# Designing a minibinder against the phosphatase YniC

A tryptophan from one of the target's early helices marks this site, among methionines, tyrosines and acidic side chains. The target was the phosphatase YniC from Eubacteriales, and the binder was a helical protein of 86 residues. All structures and binding outcomes described here were computed, not measured.

Target: MKVDFKGAIFDLDGTILDSMGLWGEIDEAFLARRGIPMPADYKQALQPMSYAQAADYTIARFGLKEEPAAIMAEWDEMAWEAYAHTLALKPFAGEYIRRLKGLGVPVALATASARSLYEPALRRHGLYDCFDALTDLSQVQGDKRGPGLFWLAAEKLGVEIADCMVFEDSLHAAQGAKASGARLTVVQDAYAKPDEAALRGIADRYVAGFGELLEEGVEI

Starting binder: MEETKKRILFLLRKAFNDDDEEAFREIMSIFRKDPSLRSYAMDFAENYDDDDDDDDDDDELAELLKSFFYLMRYLHFRFRQYSLSQ

Structure prediction before any mutation:
Amino acid sequence: MKVDFKGAIFDLDGTILDSMGLWGEIDEAFLARRGIPMPADYKQALQPMSYAQAADYTIARFGLKEEPAAIMAEWDEMAWEAYAHTLALKPFAGEYIRRLKGLGVPVALATASARSLYEPALRRHGLYDCFDALTDLSQVQGDKRGPGLFWLAAEKLGVEIADCMVFEDSLHAAQGAKASGARLTVVQDAYAKPDEAALRGIADRYVAGFGELLEEGVEI
Amino acid sequence: MEETKKRILFLLRKAFNDDDEEAFREIMSIFRKDPSLRSYAMDFAENYDDDDDDDDDDDELAELLKSFFYLMRYLHFRFRQYSLSQ
Repeated sequence: MKVDFKGAIFDLDGTILDSMGLWGEIDEAFLARRGIPMPADYKQALQPMSYAQAADYTIARFGLKEEPAAIMAEWDEMAWEAYAHTLALKPFAGEYIRRLKGLGVPVALATASARSLYEPALRRHGLYDCFDALTDLSQVQGDKRGPGLFWLAAEKLGVEIADCMVFEDSLHAAQGAKASGARLTVVQDAYAKPDEAALRGIADRYVAGFGELLEEGVEI
Repeated sequence: MEETKKRILFLLRKAFNDDDEEAFREIMSIFRKDPSLRSYAMDFAENYDDDDDDDDDDDELAELLKSFFYLMRYLHFRFRQYSLSQ
């Protein structure tokens, strides 16, 4: 049976939300506002930098006459607006969650995001009421590298952790999910590609997306 | 209490305690119009000593600003560190 778990625990960013490309879109738009086409190497150059380092680099690279604090304030606004209003769901993520709900499977969120970000996003996509439990890092000690967030999610669902399926895209959270005793479905995200071999090695399932899960059909 | 500080605290309360999206947008607008204020707010939050005898509003302001800049750090580290693909 393809739905052989009694509770589902979902990560948000990179799993339900198509959010991992956010800064690529912001960087392009930010430079476009200044009439600057984004160079092919710009995103890669920024990747190892802190927020302030990225602002300093951008000013120097393009000869901008702006202060680093002004750059970061503009980036904050752009990132917030994109997260709050423009991010799309991953393909078929909503359909899969609704299918699980229709089958009587309780559904929880387990996220490193904050409620002020994820609640508006879930409401905009009509998914907020699908979640029987909402858990985030403000509710536990530690982070998603450990099992605590996933244990809390299962507790709120009233389902044993071993009977839960965790849906994740990132290696550190996938490791935390396995440490919890939950089963793990990794949902492929292009931005986790460097970790693909490790993710395949620890996942109970590795899927290209939720469409693959829907095509299998379901029986409880 | 400085008028700007009172306004920021009021908006942070609405944003975090009431999940008020418009309060978040207004905070962003304030920092966008006054980037030096953003810098001071971040320094205040990072360096604040919450000794017992401090002003309760200052304690709350520092806590809420830490939450606000955690969100900005989350958006930056989560997505920028992983925004490029092969």

The binder's fourth helix initially lay against the target's Trp23 and Tyr83, while its second and third helices met the target helix spanning Ala69 to Glu81. Each round edited the binder and was compared with the working design, the best so far.

## The fourth helix and its neighbours

Round 1 changed phenylalanine 16 to leucine, proline 35 to valine and tyrosine 82 to glutamate. On the target, Phe16 had grazed Ser116, Pro35 had rested on Ala69 and Ala70, and Tyr82 on Met20. The verdict: probably a worse binder. Leucine and valine kept the old contacts, but glutamate merely brushed the target's Ser170, making the lost ring packing a plausible cause.

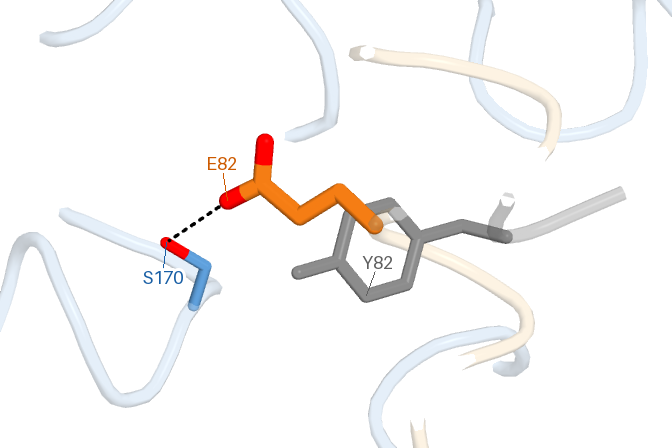
Tyrosine 82 to glutamate near the target's Ser170, with the old binder overlaid on the new pose; old side chains are gray, new ones orange and target residues blue. The close-ups each come from a single predicted structure, whose polar contacts are dashed; only those that persist from model to model count as bonds in the text.

Round 2 changed leucine 71 to alanine and leucine 75 to phenylalanine. The former had touched the target's Ala114 and Leu117, the latter its Trp23, Ala79, Tyr83 and Leu117. Following these edits, the complex showed impaired predicted binding. Ala71 kept its partners, but Phe75 lost the target's Ala79 and a backbone hydrogen bond to Trp23. The binder's Tyr74 and Phe79 also lost contacts, suggesting that the altered bulk unsettled the helix.

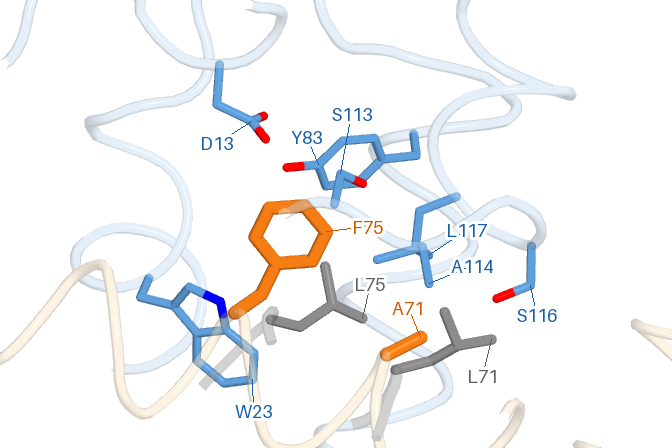
Leucine 71 to alanine and leucine 75 to phenylalanine, with the target's Trp23, Tyr83, Ala114 and Leu117.

Round 3 changed arginine 25 to tyrosine, leucine 75 to tryptophan and glutamine 81 to leucine. Arg25 had bonded to the target's Glu81 and His85, Leu75 had sat beside its Tyr83, and Gln81 had hydrogen-bonded to its Gln47 and Met49. Introduced into the working design, the edits produced a large predicted loss in binding. No reliable pose emerged, so crowding by tryptophan and lost polar bonds remained conjectures.

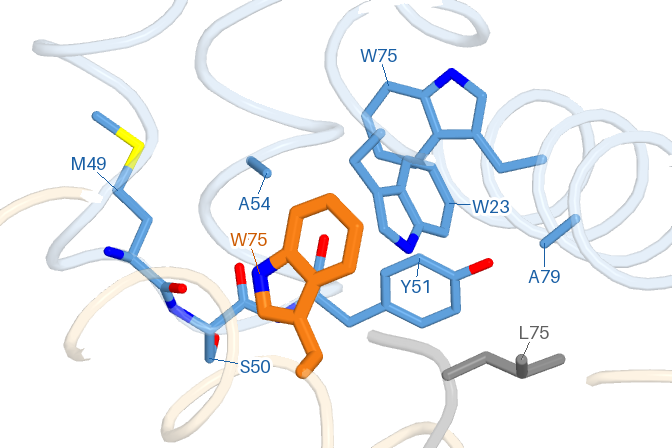
Leucine 75 to tryptophan, overlaid on the earlier pose near the target's Trp23, Tyr51 and Ala79.

Round 4 changed phenylalanine 16 to asparagine, tyrosine 70 to phenylalanine and phenylalanine 79 to aspartate. Phe16 had skimmed the target's Ser116, Tyr70 had hydrogen-bonded to its Ala112 backbone, and Phe79 had nestled among its Asp13, Met20, Leu22, Trp23 and Tyr83. The assessment: probably a much worse binder. The model could not place it with confidence. A carboxylate in that largely greasy pocket, near another aspartate, was a likely liability.

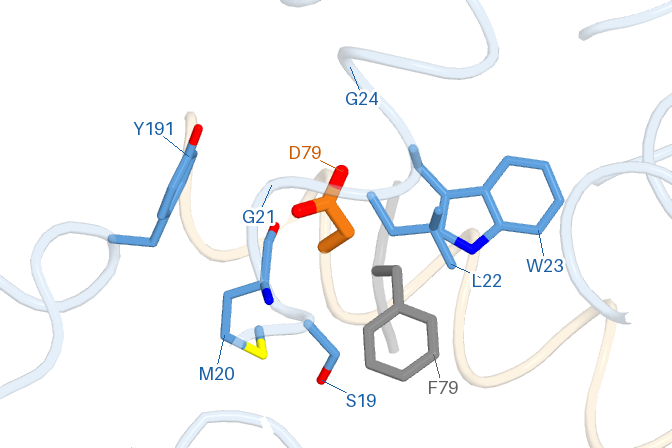
Phenylalanine 79 to aspartate, with the target's Met20, Leu22 and Trp23.

Round 5 changed arginine 78 to isoleucine and phenylalanine 79 to methionine. Arg78 had formed salt bridges with the target's Asp11 and Asp169, and Phe79 had occupied the Trp23 pocket. Following these edits, the complex showed improved predicted binding, and this became the working design. Ile78 packed against the target's Asp13, Met20 and Tyr83, and Met79 against its Leu22, Trp23 and Ala79. Snug nonpolar packing may have outweighed salt bridges, which carry a cost for shedding water.

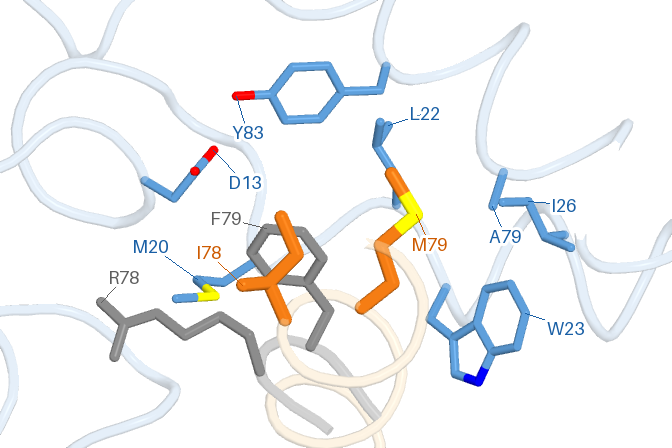
Arginine 78 to isoleucine and phenylalanine 79 to methionine, with the target's Asp13, Met20, Trp23 and Tyr83.

## The acidic helix and the Asp13 pocket

Round 6 changed arginine 32 to lysine and tyrosine 74 to asparagine. Arg32 had paired with the target's Glu77, while Tyr74 had hydrogen-bonded to its Asp13 and packed against Ala112, Ser113 and Leu117. In the working design, these edits produced a steep loss in predicted binding. With no trustworthy pose, contacts could not explain the result.

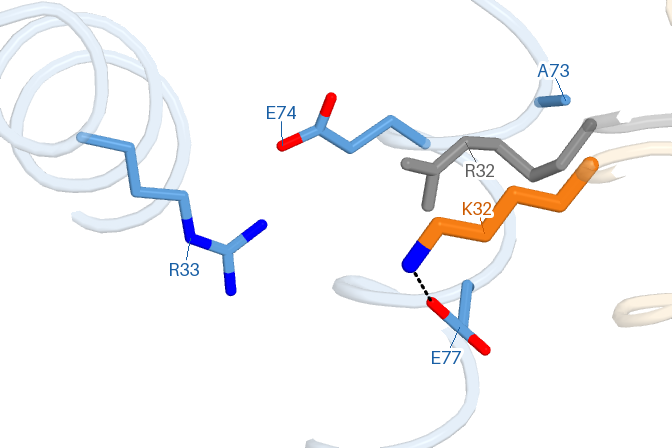
Arginine 32 to lysine, with the target's Arg33, Glu74 and Glu77.

Round 7 changed leucine 75 to methionine and isoleucine 78 to glutamate. Leu75 had touched the target's Ala79, Trp80, Tyr83 and Leu117, and Ile78 its Asp13, Met20 and Tyr83. The outcome: probably a far worse binder. Met75 kept most partners, whereas Glu78 left its pocket and only grazed the target's His172. The target's nearby aspartates probably repelled it.

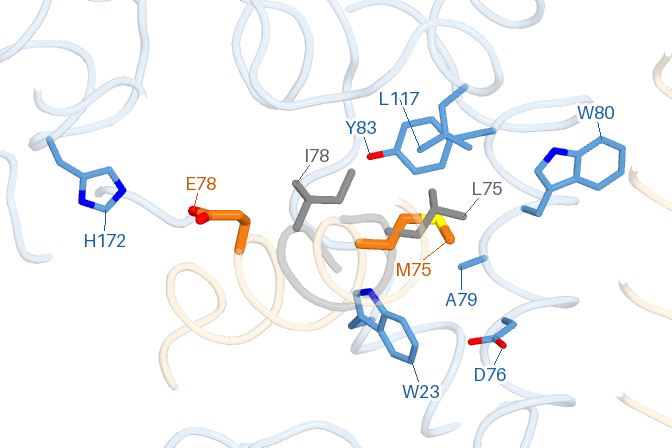
Leucine 75 to methionine and isoleucine 78 to glutamate, with the target's Trp23, Tyr83, Leu117 and His172.

Round 8 changed histidine 76 to alanine, tyrosine 82 to glycine and serine 85 to alanine. His76 had packed on the target's Trp23, Tyr51 and Trp75 and hydrogen-bonded to Tyr51 and Asp76. Tyr82 had covered the target's Met20, Gly21 and Tyr191, the last shared with Ser85. Following these edits, modelled binding was impaired. Ala76 retained only the target's Tyr51, Gly82 made glancing contacts and Ala85 nothing lasting, so the smaller residues apparently covered too little surface.

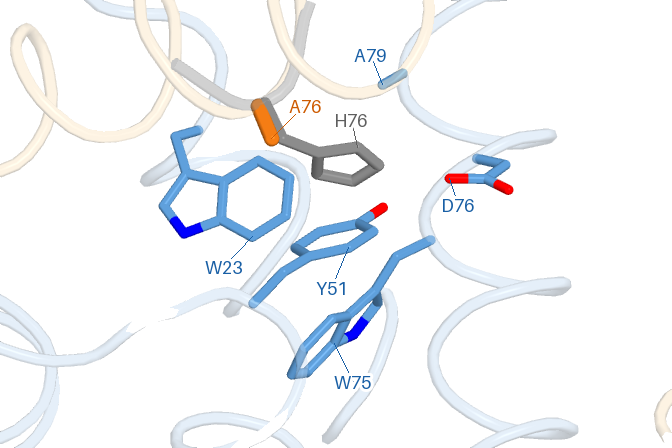
Histidine 76 to alanine, with the target's Trp23, Tyr51, Trp75 and Asp76.

Round 9 changed arginine 38 to leucine and tyrosine 74 to valine. Arg38 had lain on the target's Met72 and Ala73 and formed a salt bridge with Asp76, while Tyr74 had bonded to its Asp13. Introduced into the working design, the pair produced a large predicted loss in binding. No dependable pose was found. Neither new side chain can hydrogen-bond, which may have mattered at these partly polar spots.

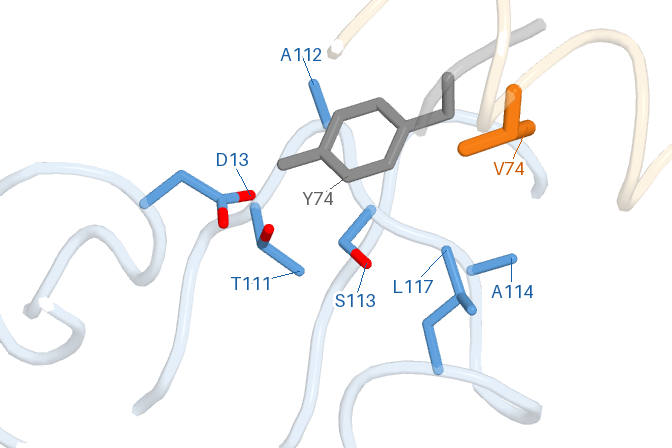
Tyrosine 74 to valine, with the target's Asp13, Ala112, Ser113 and Leu117.

Round 10 changed leucine 71 to tyrosine and isoleucine 78 to arginine. Leu71 had rested on the target's Ala114 and Leu117, and Ile78 on its Asp13, Met20 and Tyr83. The verdict: probably a much worse binder. The pose shifted. Arg78 regained its salt bridge with the target's Asp169, but Tyr71 left Leu117, and the binder's Tyr70 and Tyr74 lost their hydrogen bonds. The longer side chains may have displaced the helix.

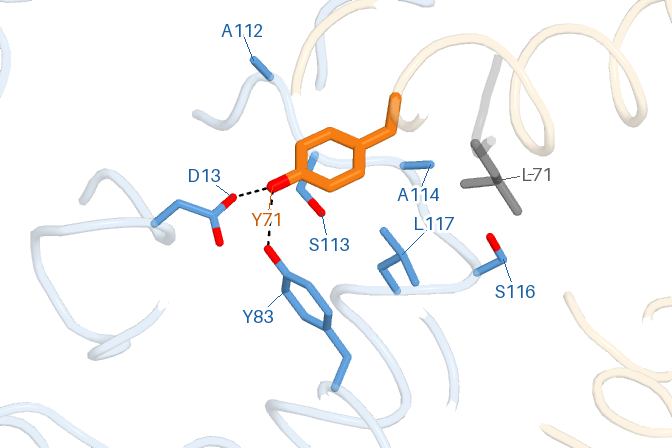
Leucine 71 to tyrosine, with the target's Ala112, Ala114 and Leu117.

## The Trp80 face and the flanks

Round 11 changed glutamate 21 to lysine and tyrosine 82 to lysine. Glu21 had leaned on the target's Trp80, and Tyr82 on its Met20, Gly21 and Tyr191. Following these edits, the complex showed impaired predicted binding. Lys21 moved to the target's Pro120, and Lys82 paired with its Asp169. The binder's Arg25 and Leu75 also came off Trp80, and the new salt bridge seemingly could not repay the lost packing.

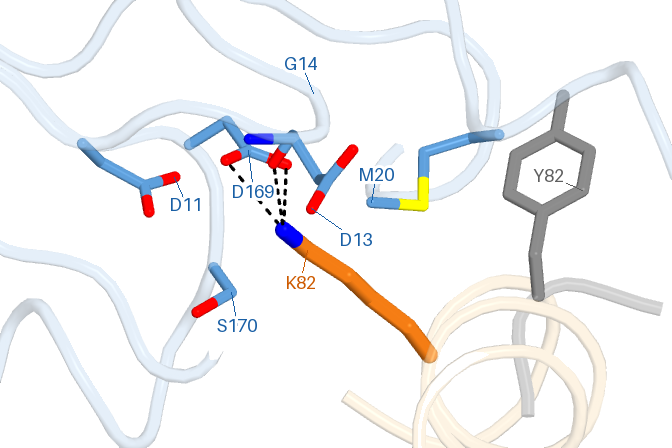
Tyrosine 82 to lysine near the target's Met20, Asp169 and Ser170, with the old binder overlaid on the new pose.

Round 12 changed arginine 25 to glutamine and arginine 32 to phenylalanine. These arginines had formed salt bridges with the target's Glu81 and Glu77, respectively. In the working design, the edits produced a severe loss in predicted binding. The pose was too uncertain to read, but removing positive charge opposite an acidic helix was a reasonable suspect.

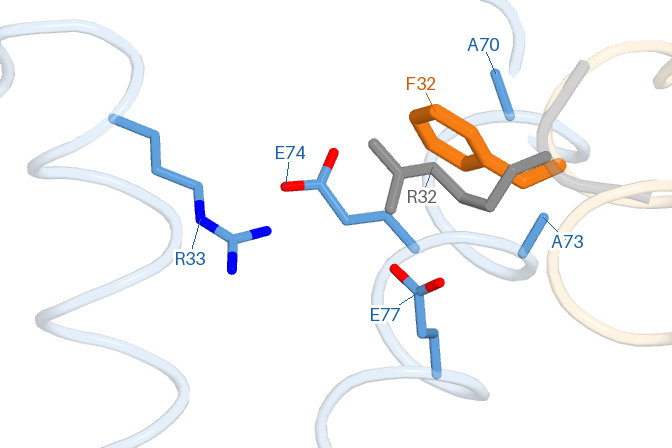
Arginine 32 to phenylalanine, overlaid on the earlier pose near the target's Ala73, Glu74 and Glu77.

Round 13 changed arginine 38 to tyrosine, tyrosine 74 to asparagine and glutamine 81 to asparagine. Arg38 had paired with the target's Asp76, Tyr74 had bonded to its Asp13, and Gln81 had touched its Tyr191. The assessment: probably a better binder, and all three edits were carried forward. Tyr38 spread across the target's Ala69, Met72 and Ala73 and hydrogen-bonded to Asp76, plausibly combining coverage with a polar anchor. Asn74 bonded to the target's Ala112 backbone, and Asn81 just brushed its Gln47. Since Asn74 also appeared in round 6, that loss probably reflected Lys32 or the different context.

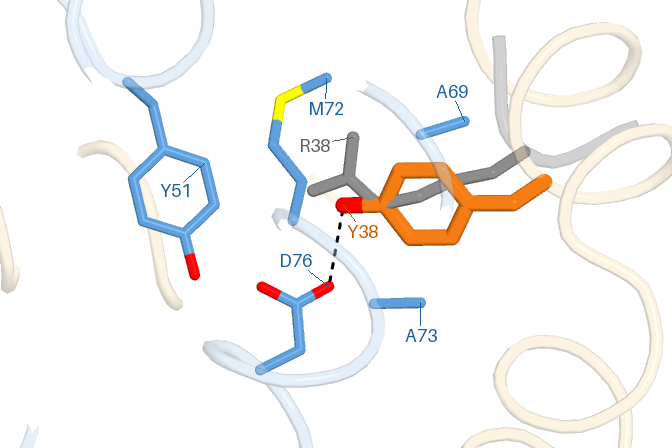
Arginine 38 to tyrosine, with the target's Ala69, Met72, Ala73 and Asp76.

Round 14 changed glutamate 21 to aspartate, phenylalanine 68 to tyrosine and methionine 72 to phenylalanine. Glu21 had touched the target's Trp80 and Pro120, Phe68 had grazed its Asp76, and Met72 had packed on its Asp76, Ala79 and Trp80. Following these edits, predicted binding improved, and the variant became the working design. Phe72 kept methionine's partners and added the target's Tyr51, while Asp21 and Tyr68 made only faint contact. The added aromatic packing was the likeliest explanation, though it was not tested alone.

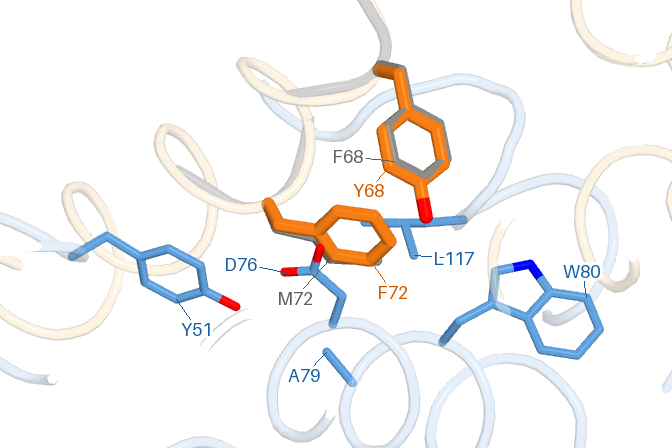
Methionine 72 to phenylalanine and phenylalanine 68 to tyrosine, with the target's Tyr51, Asp76, Ala79 and Trp80.

Round 15 changed leucine 75 to isoleucine, methionine 79 to arginine and serine 85 to aspartate. Leu75 had touched the target's Tyr83 and Leu117, Met79 had filled its Trp23 pocket, and Ser85 had hydrogen-bonded to its Asp195. Introduced into the working design, the edits produced a predicted loss in binding. Ile75 traded the target's Tyr83 for Trp23, Arg79 paired with its Asp13 but left Ser19 and Leu22, and Asp85 held no stable contact. Burying a charge and facing aspartate with aspartate may both have been costly.

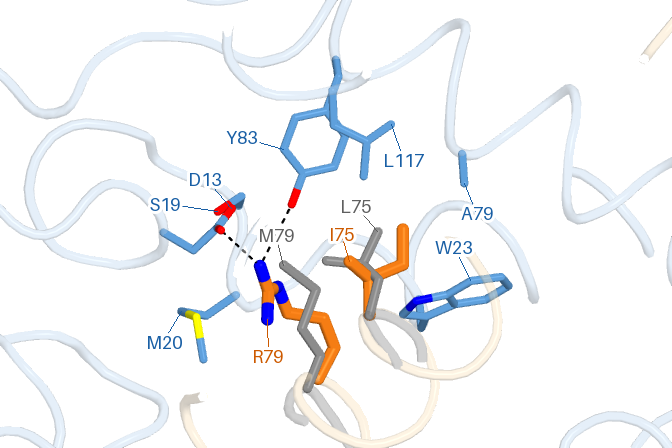
Leucine 75 to isoleucine and methionine 79 to arginine, with the target's Asp13, Trp23, Tyr83 and Leu117.

## The interface as a whole

The best design came from round 14 and combined the edits of rounds 5, 13 and 14. It was predicted to bind far better than the starting binder, with a confidently modelled interface.

Final binder: MEETKKRILFLLRKAFNDDDDEAFREIMSIFRKDPSLYSYAMDFAENYDDDDDDDDDDDELAELLKSYFYLFRNLHFIMRNYSLSQ

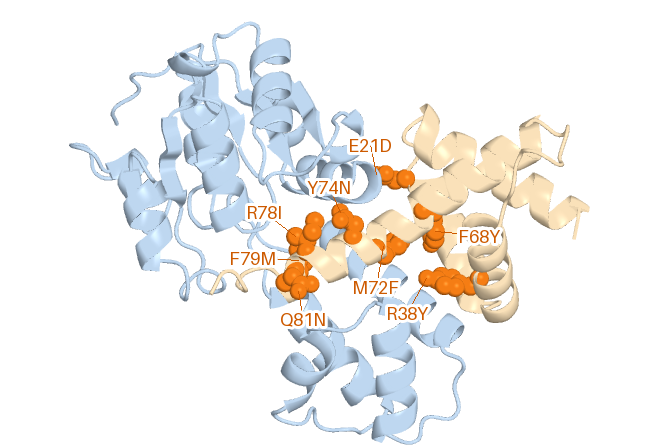
The final complex, with the target pale blue, the binder pale orange and side chains that differ from the start as orange spheres.

Every round combined edits, so preferences at single positions are inferences. The predictions favored a nonpolar core on the binder's fourth helix: Leu71 and Leu75 against the target's Leu117, Phe72 between its Tyr51 and Trp80, Met79 in its Trp23 pocket, and isoleucine at binder position 78.

Around that core, they favored side chains that both pack and make polar bonds: the binder's Arg32 at the target's Glu74 and Glu77, Tyr38 at its Asp76, and Tyr82 across its Met20, Asp169 and Tyr191. The binder's His76 stayed against the target's Trp23 and Tyr51, and position 74 kept a hydrogen-bonding side chain.

The predictions argued against introducing charge at binder positions 78 and 79, resizing Leu71, or replacing Leu75, Arg32 or Tyr82. Despite the site's acidity, no design that gave up packing for a new salt bridge came out ahead.